# Nanobody substitutions against a RelE/ParE family toxin

The target is a bacterial type II toxin-antitoxin system RelE/ParE family toxin.

Target sequence: MTYSLRIKASAARELARVDKSQKMRLVLAVDRLTENPHRGQQLKGELTGLRRIRVGDYRVIYEIDAGRLVVLVIRVGHRREIYRR

Starting nanobody, numbered sequentially: EVQLVESGGGVVQPGRSLRLSCAASGFTISSYTMHWVRQAPGKGLEWIGYISTDGSTSYNPSLKSLVTISRDDSTNTLYLQMNSLRAEDTAIYYCAKSYGKLLETEDPGLLEYWGKGTLVTVSS

The predicted pose of the binder on its target:
């Protein structure tokens, strides 16, 4: 199965502000989610239903729409900041 | 070395059509989401659309009826077909390569390499 890869406008802005080298690492890691979207850790609490992957000091929070075969990136941020708001 | 070279710009009359080309080297365009973006005089960047690795396209809703993006994988060339050109379509037109391969976004901050642009002037 082949998932398409989408990003919320707010997450795209977060990713765009990341330094170029880390931005590349993040985008490559996100690209690979289409191969195995469920490999990310399921989240709890306010983020129940979402998943997370780790890329160095950064975290990517995303959602899987299995019915439409879409991986949607919800948030991108540094590990120290991504959960505080 | 990644390079993108746009061509096909020039002066055209209103109502006419024009096809822009973007010759790519240093990478295979069919392996990446590829974009067209324009900048009218005194204005900010306006995203036109992209073509994904599987050939599917997405367009700025305000331009959707006027533009078509395609590519020729054998010549590694991206195209922008523009129809029914208007004076407001006068701009520098850029092709651009996204970061990564599959991410579909309209945010110019996620475009890694840009061509130098080709000027289109729509004038009587």
């Amino acid at each position: 199965m082949t998932y398409s890869l989408r990003i919320k406008a707010s997450a795209a802005r977060e990713l765009a502000r990341v330094d170029k080298s880390q931005k590349m690492r993040l985008v490559l890691a996100v690209d690979r989610l289409t191969e195995n979207p469920h490999r990310g850790q399921q989240l709890k609490g306010e983020l129940t239903g979402l998943r997370r992957i780790r890329v160095g000091d950064y975290r990517v929070i995303y959602e899987i729409d299995a019915g439409r075969l879409v991986v949607l990136v919800i948030r991108v941020g540094h590990r120290r900041e991504i959960y505080r708001r | 070395e990644v390079q993108l070279v746009e061509s096909g710009g020039g002066v055209v009359q209103p109502g006419r059509s024009l096809r822009l080309s973007c010759a790519a080297s240093g990478f295979t365009i069919s392996s990446y989401t590829m974009h067209w973006v324009r900048q009218a005089p005194g204005k900010g960047l306006e995203w036109i659309g992209y073509i994904s690795t599987d050939g599917s396209t997405s367009y700025n809703p305000s331009l959707k009826s006027l533009v078509t993006i395609s590519r020729d994988d054998s010549t590694n060339t991206l195209y922008l077909q523009m129809n029914s050109l208007r004076a407001e379509d006068t701009a520098i037109y850029y092709c651009a390569k996204s970061y990564g391969k599959l991410l579909e976004t309209e945010d110019p901050g996620l475009l890694e390499y840009w061509g130098k642009g080709t000027l289109v002037t729509v004038s009587s």

All structures and rankings here come from computation, and none reflects a measured affinity.

## CDR3 along the target's helices and strand

The first design, L110M in CDR3, is a poorer predicted binder than the start. The leucine lies against the target's helical residues A12, L15, A16 and K23, whereas the methionine variant cannot be placed reliably. A longer, more flexible chain may suit this patch less well than a branched one.

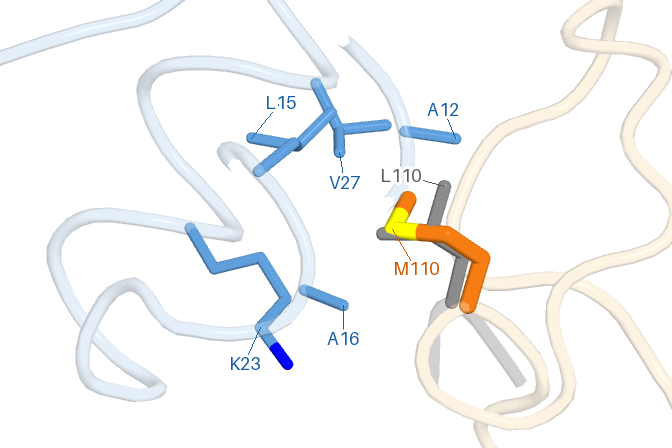
L110M, with the old side chain gray, the new one orange, and target A12, L15, A16, K23 and V27 blue. Here and below, any dashes link polar atoms that lie close in one sampled model; some don't hold up in repeat predictions, and the text doesn't count them.

Y99E/L103T, also in CDR3, ranks far worse than the start. Binder Y99 covers target K20, K23, M24 and V27, while binder L103 meets target L5 and I7 and has a backbone hydrogen bond to D31. Both substitutions remove nonpolar surface, so either could explain why no convincing complex emerges.

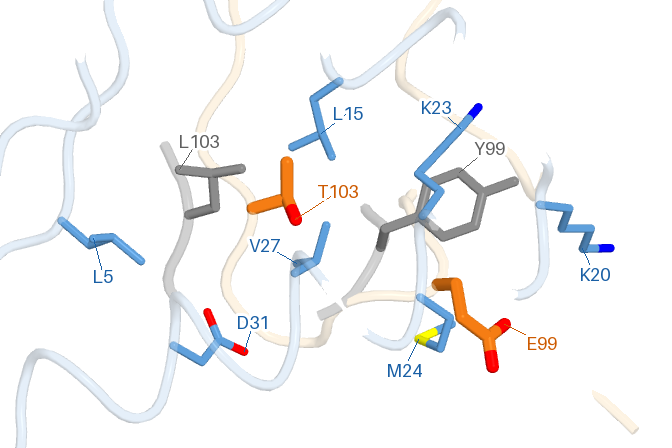
Y99E/L103T laid onto the earlier pose, near target L5, K20, K23, M24, V27 and D31.

G100Y/E104D is predicted to bind much more weakly than the start. Binder G100 only grazes target M24, V27, L28 and D31, and binder E104 pairs its backbone with target L5 while forming a salt bridge to R6. The variant's placement is uncertain. Tyrosine may crowd the helix, or the shorter aspartate may reach R6 poorly.

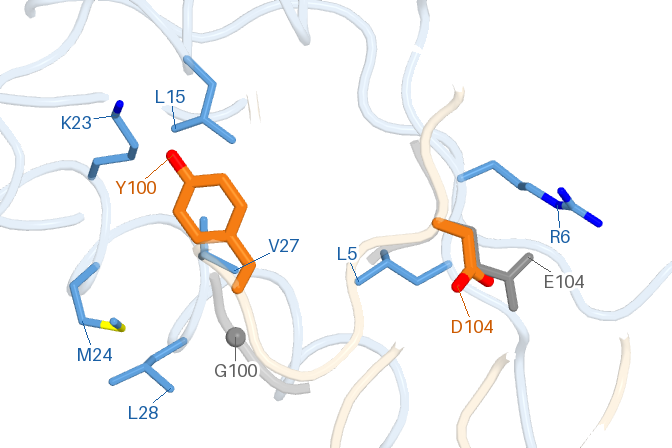
G100Y/E104D laid onto the earlier pose, near target L5, R6, M24, V27 and L28.

With Y50L/Y99R, the nanobody is expected to be a far weaker binder than the start. Its Y50, in CDR2, has no consistent target contact, while arginine at 99 would bring positive charge toward target K20 and K23. No dependable pose results, and this design cannot separate the two substitutions.

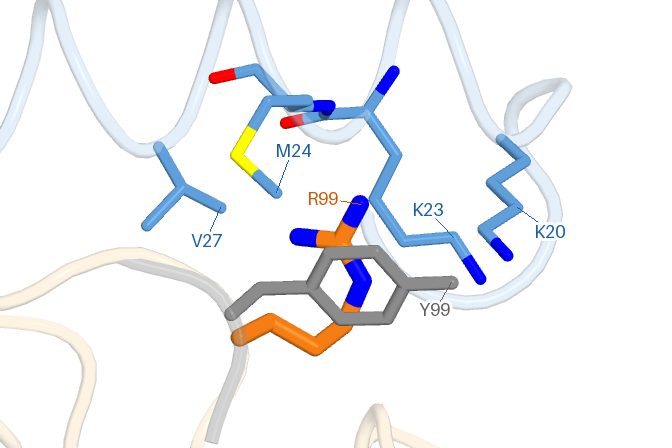
Y99R laid onto the earlier pose, beside target K20, K23, M24 and V27.

L103T/T105L ranks worse than the start. Binder T105 only brushes target I7 and A12, so it has little contact to lose, whereas a short, polar threonine at 103 would cover target L5 and I7 less well than leucine. That makes position 103 the likelier cause, though there is no trustworthy model of the variant to confirm it.

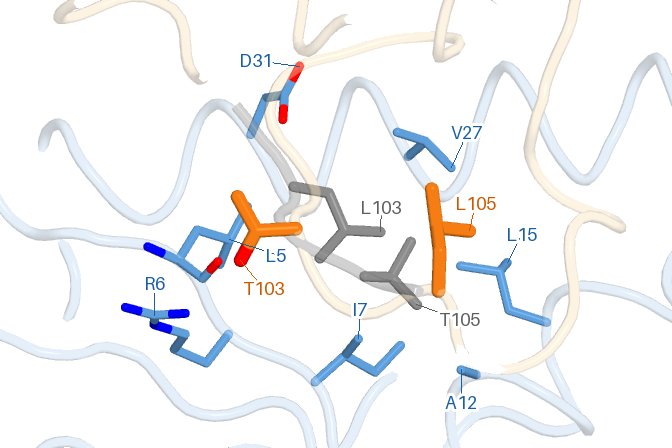
L103T/T105L laid onto the earlier pose, near target L5, R6, I7, A12 and L15.

Y99R alone ranks far worse than the start, so it needs no help from Y50L to do damage. The tyrosine's packing along the helix gives way to an unresolved binding mode. Repulsion from target K20 and K23 is a plausible cause.

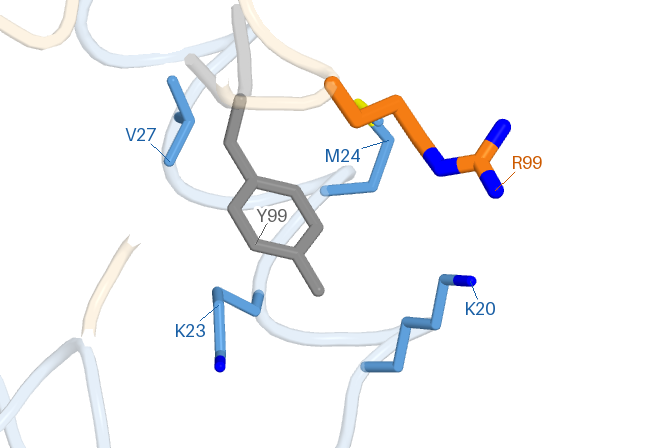
The single substitution Y99R laid onto the earlier pose, with target K20, K23, M24 and V27.

Next comes L103I/T105V, a much poorer predicted binder than the start. Valine keeps roughly the shape of binder T105, while isoleucine moves the branch of side chain 103 next to the backbone. The complex cannot be modelled with confidence, but the result hints that being nonpolar is not enough to fit against target L5 and I7.

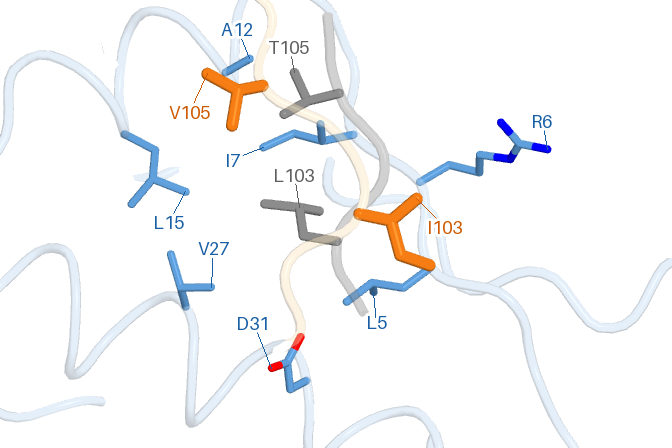
L103I/T105V laid onto the earlier pose, near target L5, I7, A12, L15 and V27.

## The loop between target T34 and A12

L102H is predicted to bind more tightly than the start and becomes the running best. Like the leucine, this CDR3 histidine rests against target D31 and T34 and makes a backbone hydrogen bond to D31, but it also reaches target L5. A flat, polar ring may be a better neighbour for aspartate and threonine while still offering a face to pack against.

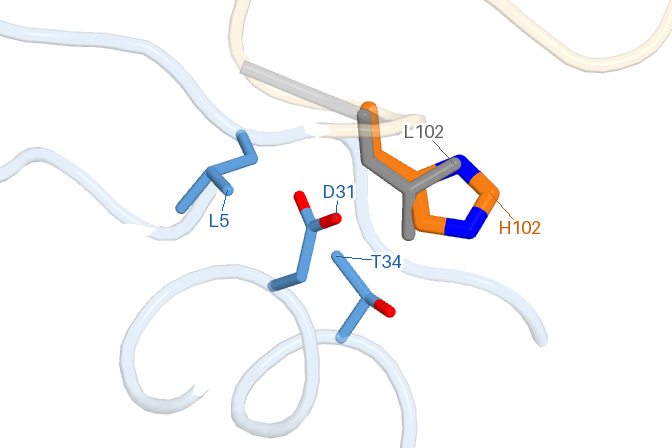
L102H beside target L5, D31 and T34.

Adding D107E/L110P to the L102H design makes it rank far worse. Binder D107 and L110 both touch target A12, with L110 extending over L15, A16 and K23, and the variant has no reliable placement. Proline restricts the backbone and could bend the loop away from this helix, although the longer acid at 107 may contribute too.

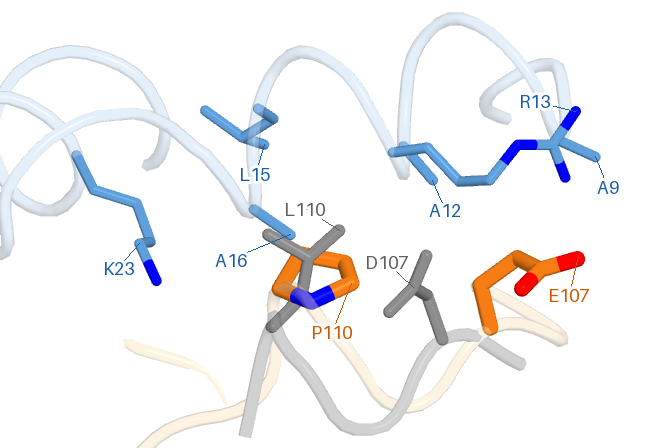
D107E/L110P near target A9, A12, R13, L15, A16 and K23.

H102N/G109Y is expected to be a weaker binder than the running best. Asparagine keeps the backbone bond to target D31 and adds hydrogen bonds to T34 and the L5 backbone, and binder E106 gains a salt bridge to target R6. However, tyrosine at 109 loses the glycine's backbone bond to target K23. Binder Y99 also loses contact with K23, and binder D107 and L110 with target A12. The gains along the strand apparently fail to make up for the losses along the helices.

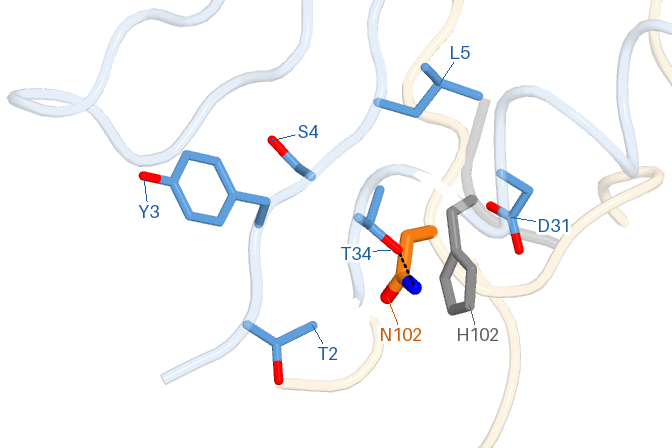
H102N beside target T2, Y3, S4, L5, D31 and T34.

With L110V, the ranking is essentially unchanged, and the running best keeps its leucine. Valine touches only target A12, giving up L15, A16 and K23. Other contacts shift too: binder Y50 gains a hydrogen bond to target R6, and binder H102 trades packing against target L5 and D31 for contact with T2 and a backbone bond to L5. These gains may offset the smaller side chain.

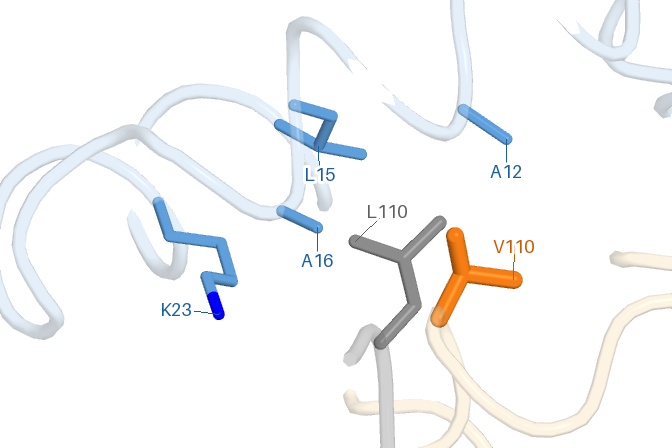
L110V beside target A12, L15, A16 and K23.

## Around target L5, I7 and V27

L103I on its own is predicted to bind far more weakly than the running best. Isoleucine retains the leucine's contacts with target L5 and I7 and even adds V27 and V30, so the contacts do not explain the drop. Branching next to the backbone may strain this part of the loop.

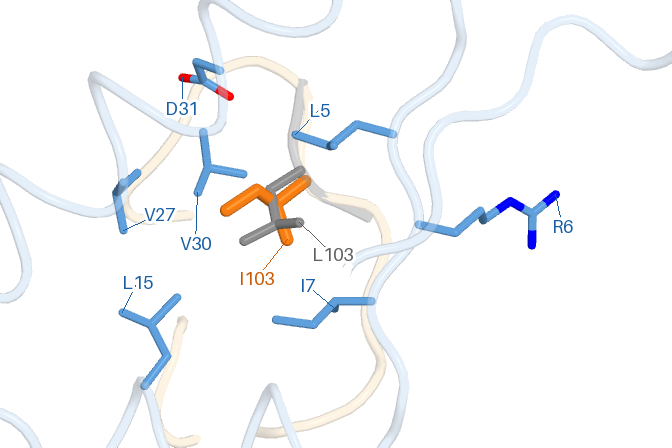
L103I among target L5, I7, L15, V27, V30 and D31.

G109W/L110M gives a much poorer predicted binder than the running best. It alters both the glycine whose backbone bonds to target K23 and the leucine covering target A12, L15 and A16, and no clear binding mode remains. Methionine was already unfavourable in the starting design, and a bulky tryptophan may further disturb a turn that relies on glycine's flexibility.

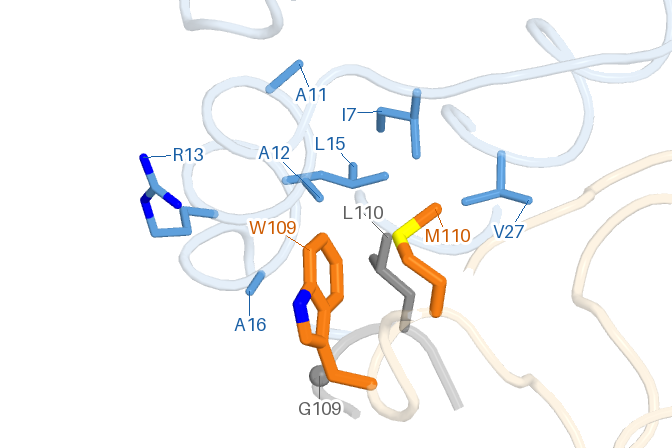
G109W/L110M near target I7, A12, R13, L15, A16 and V27.

G100H ranks far worse than the running best. The binder's glycine lies just within reach of target V27 and D31, and the histidine variant cannot be positioned with any certainty. Together with the earlier design containing G100Y, this suggests there is no room for a ring here, however little the glycine seems to contribute.

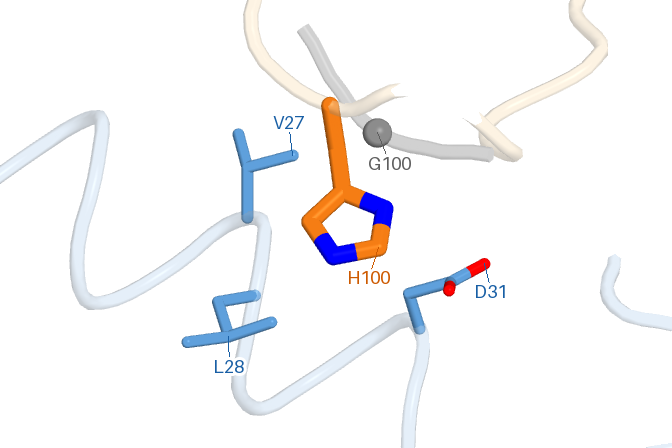
G100H beside target V27, L28 and D31.

With L103F, the nanobody is expected to be a much weaker binder than the running best. Leucine's fit against target L5 and I7 is replaced by an ill-defined complex. Phenylalanine is also hydrophobic, so its larger, rigid shape is the probable difficulty.

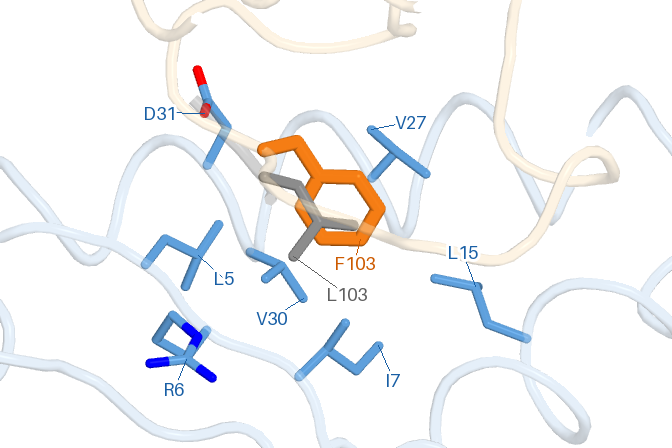
L103F among target L5, I7, L15, V27, V30 and D31.

H102L/L103I is predicted to bind far more weakly than the running best. It removes the histidine that spans target L5, D31 and T34, and yields no credible pose. Since L103I alone was already very costly, the lesson is that restoring the original leucine at 102 does not rescue it.

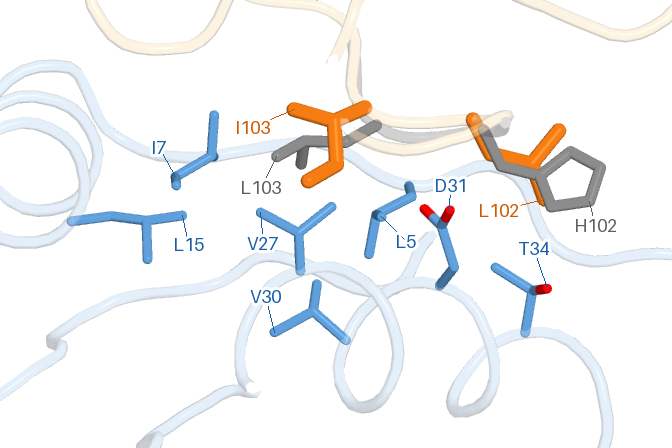
H102L/L103I near target L5, I7, V27, V30, D31 and T34.

## The helix at target M24 and the strand at R6

Y99D/K101R is a better predicted binder, and both substitutions join L102H in the running best. Where tyrosine lay across target K20, K23, M24 and V27, aspartate touches M24 and L28. Arginine at 101 keeps the lysine's backbone bond to target D31. Elsewhere, binder Y50 gains a hydrogen bond to target R6, binder G109 loses its bond to target K23, and binder H102 exchanges packing against target L5 and D31 for contact with T2 and backbone pairing with L5.

Negative charge at 99 may suit the nearby target lysines, although the aspartate forms no salt bridge and the earlier Y99E fared badly when paired with L103T. Neither new substitution is tested alone, so the credit belongs to the pair.

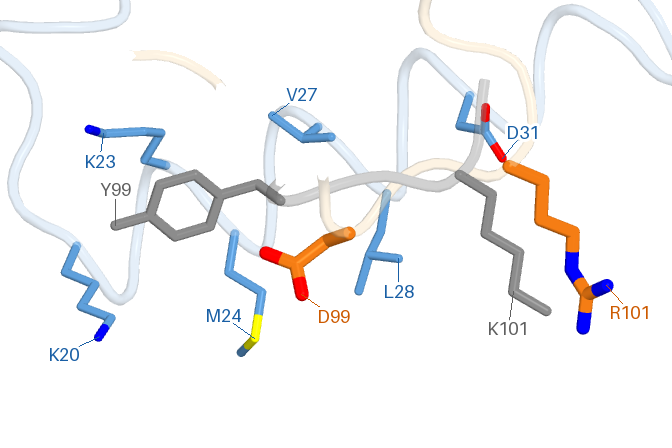
Y99D/K101R beside target K20, K23, M24, V27, L28 and D31.

S58N/E104L ranks better than the running best and is carried forward. Binder position 58, in CDR2, makes no lasting target contact as either serine or asparagine. By this stage binder E104 touches target S4 and has backbone hydrogen bonds to L5 and R6, without its original salt bridge. Leucine preserves the backbone pairing with L5 and lies against both L5 and R6.

Binder H102 regains packing against target D31, and binder L110 against A16, while the Y50 bond to target R6 and the H102 links to target T2 and L5 disappear. A nonpolar side chain may cover the strand better than an unpaired acid, but a contribution from S58N cannot be excluded.

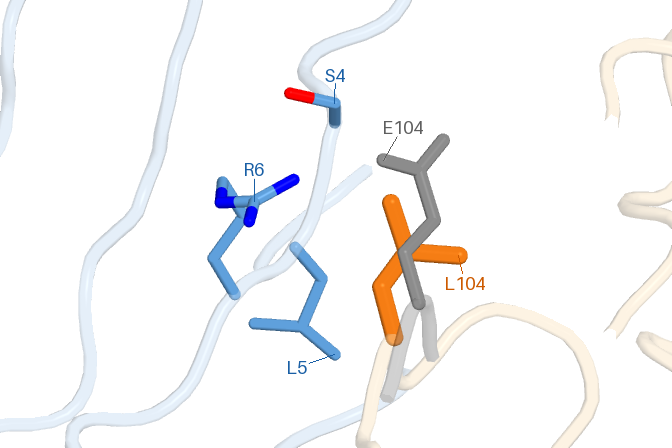
E104L beside target S4, L5 and R6.

Y50E/L103Y is a far poorer predicted binder than the running best. Binder Y50 now only skims target R6, whereas binder L103 still sits against target L5 and I7. The variant's pose is unreliable. The result with L103F points to the aromatic ring at 103 as the likely problem, though the effect of Y50E is not separated.

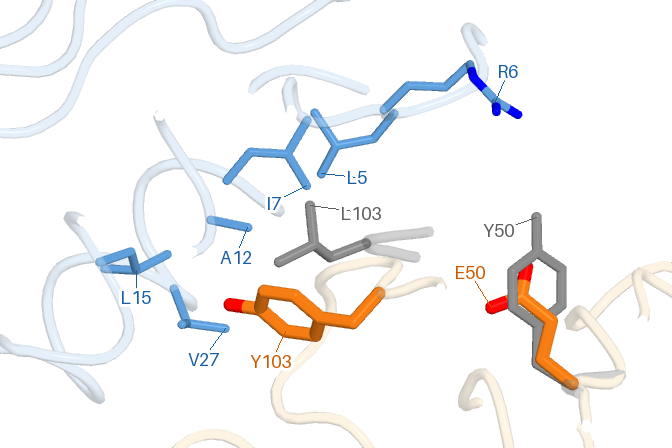
Y50E/L103Y laid onto the earlier pose, near target L5, R6, I7, A12, L15 and V27.

## The interface as a whole

The overall best design carries S58N/Y99D/K101R/L102H/E104L. It ranks far better than the start, and its interface is predicted with moderate confidence.

Final nanobody: EVQLVESGGGVVQPGRSLRLSCAASGFTISSYTMHWVRQAPGKGLEWIGYISTDGSTNYNPSLKSLVTISRDDSTNTLYLQMNSLRAEDTAIYYCAKSDGRHLLTEDPGLLEYWGKGTLVTVSS

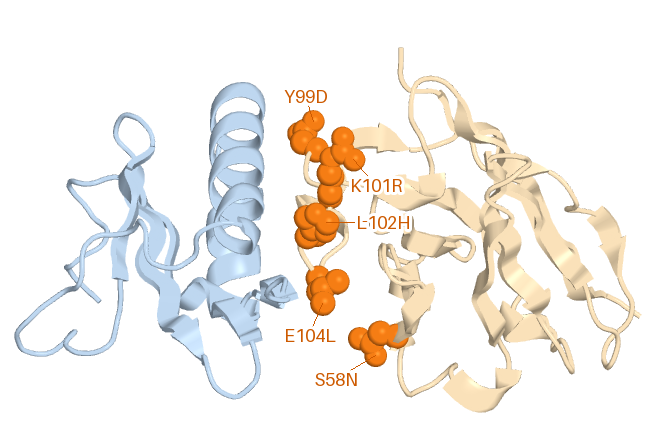
The final complex, with the target pale blue, the binder pale orange, and side chains that differ from the start as orange spheres.

The predictions favor an interface carried by CDR3, with backbone hydrogen bonds from binder positions 101 and 102 to target D31 and from 104 to target L5. The clearest side-chain preference is leucine at 103, against target L5 and I7, since every design that replaces it ranks worse. On either side, the models favor histidine at 102 against target D31 and T34, and leucine at 104 against L5 and R6, the latter tested only together with S58N.

Along the helices, binder L110 covers target A12, L15 and A16, with valine a tolerated alternative. Binder D107 also touches A12, and binder E112 forms a salt bridge with target K23. Aspartate at 99, beside target M24, is favored in combination with arginine at 101.

The predictions argue against arginine at 99, rings at 100, methionine at 110, and even conservative replacements at 103. Aromatic residues at 109 and proline at 110 also look best avoided, though that evidence comes only from paired substitutions.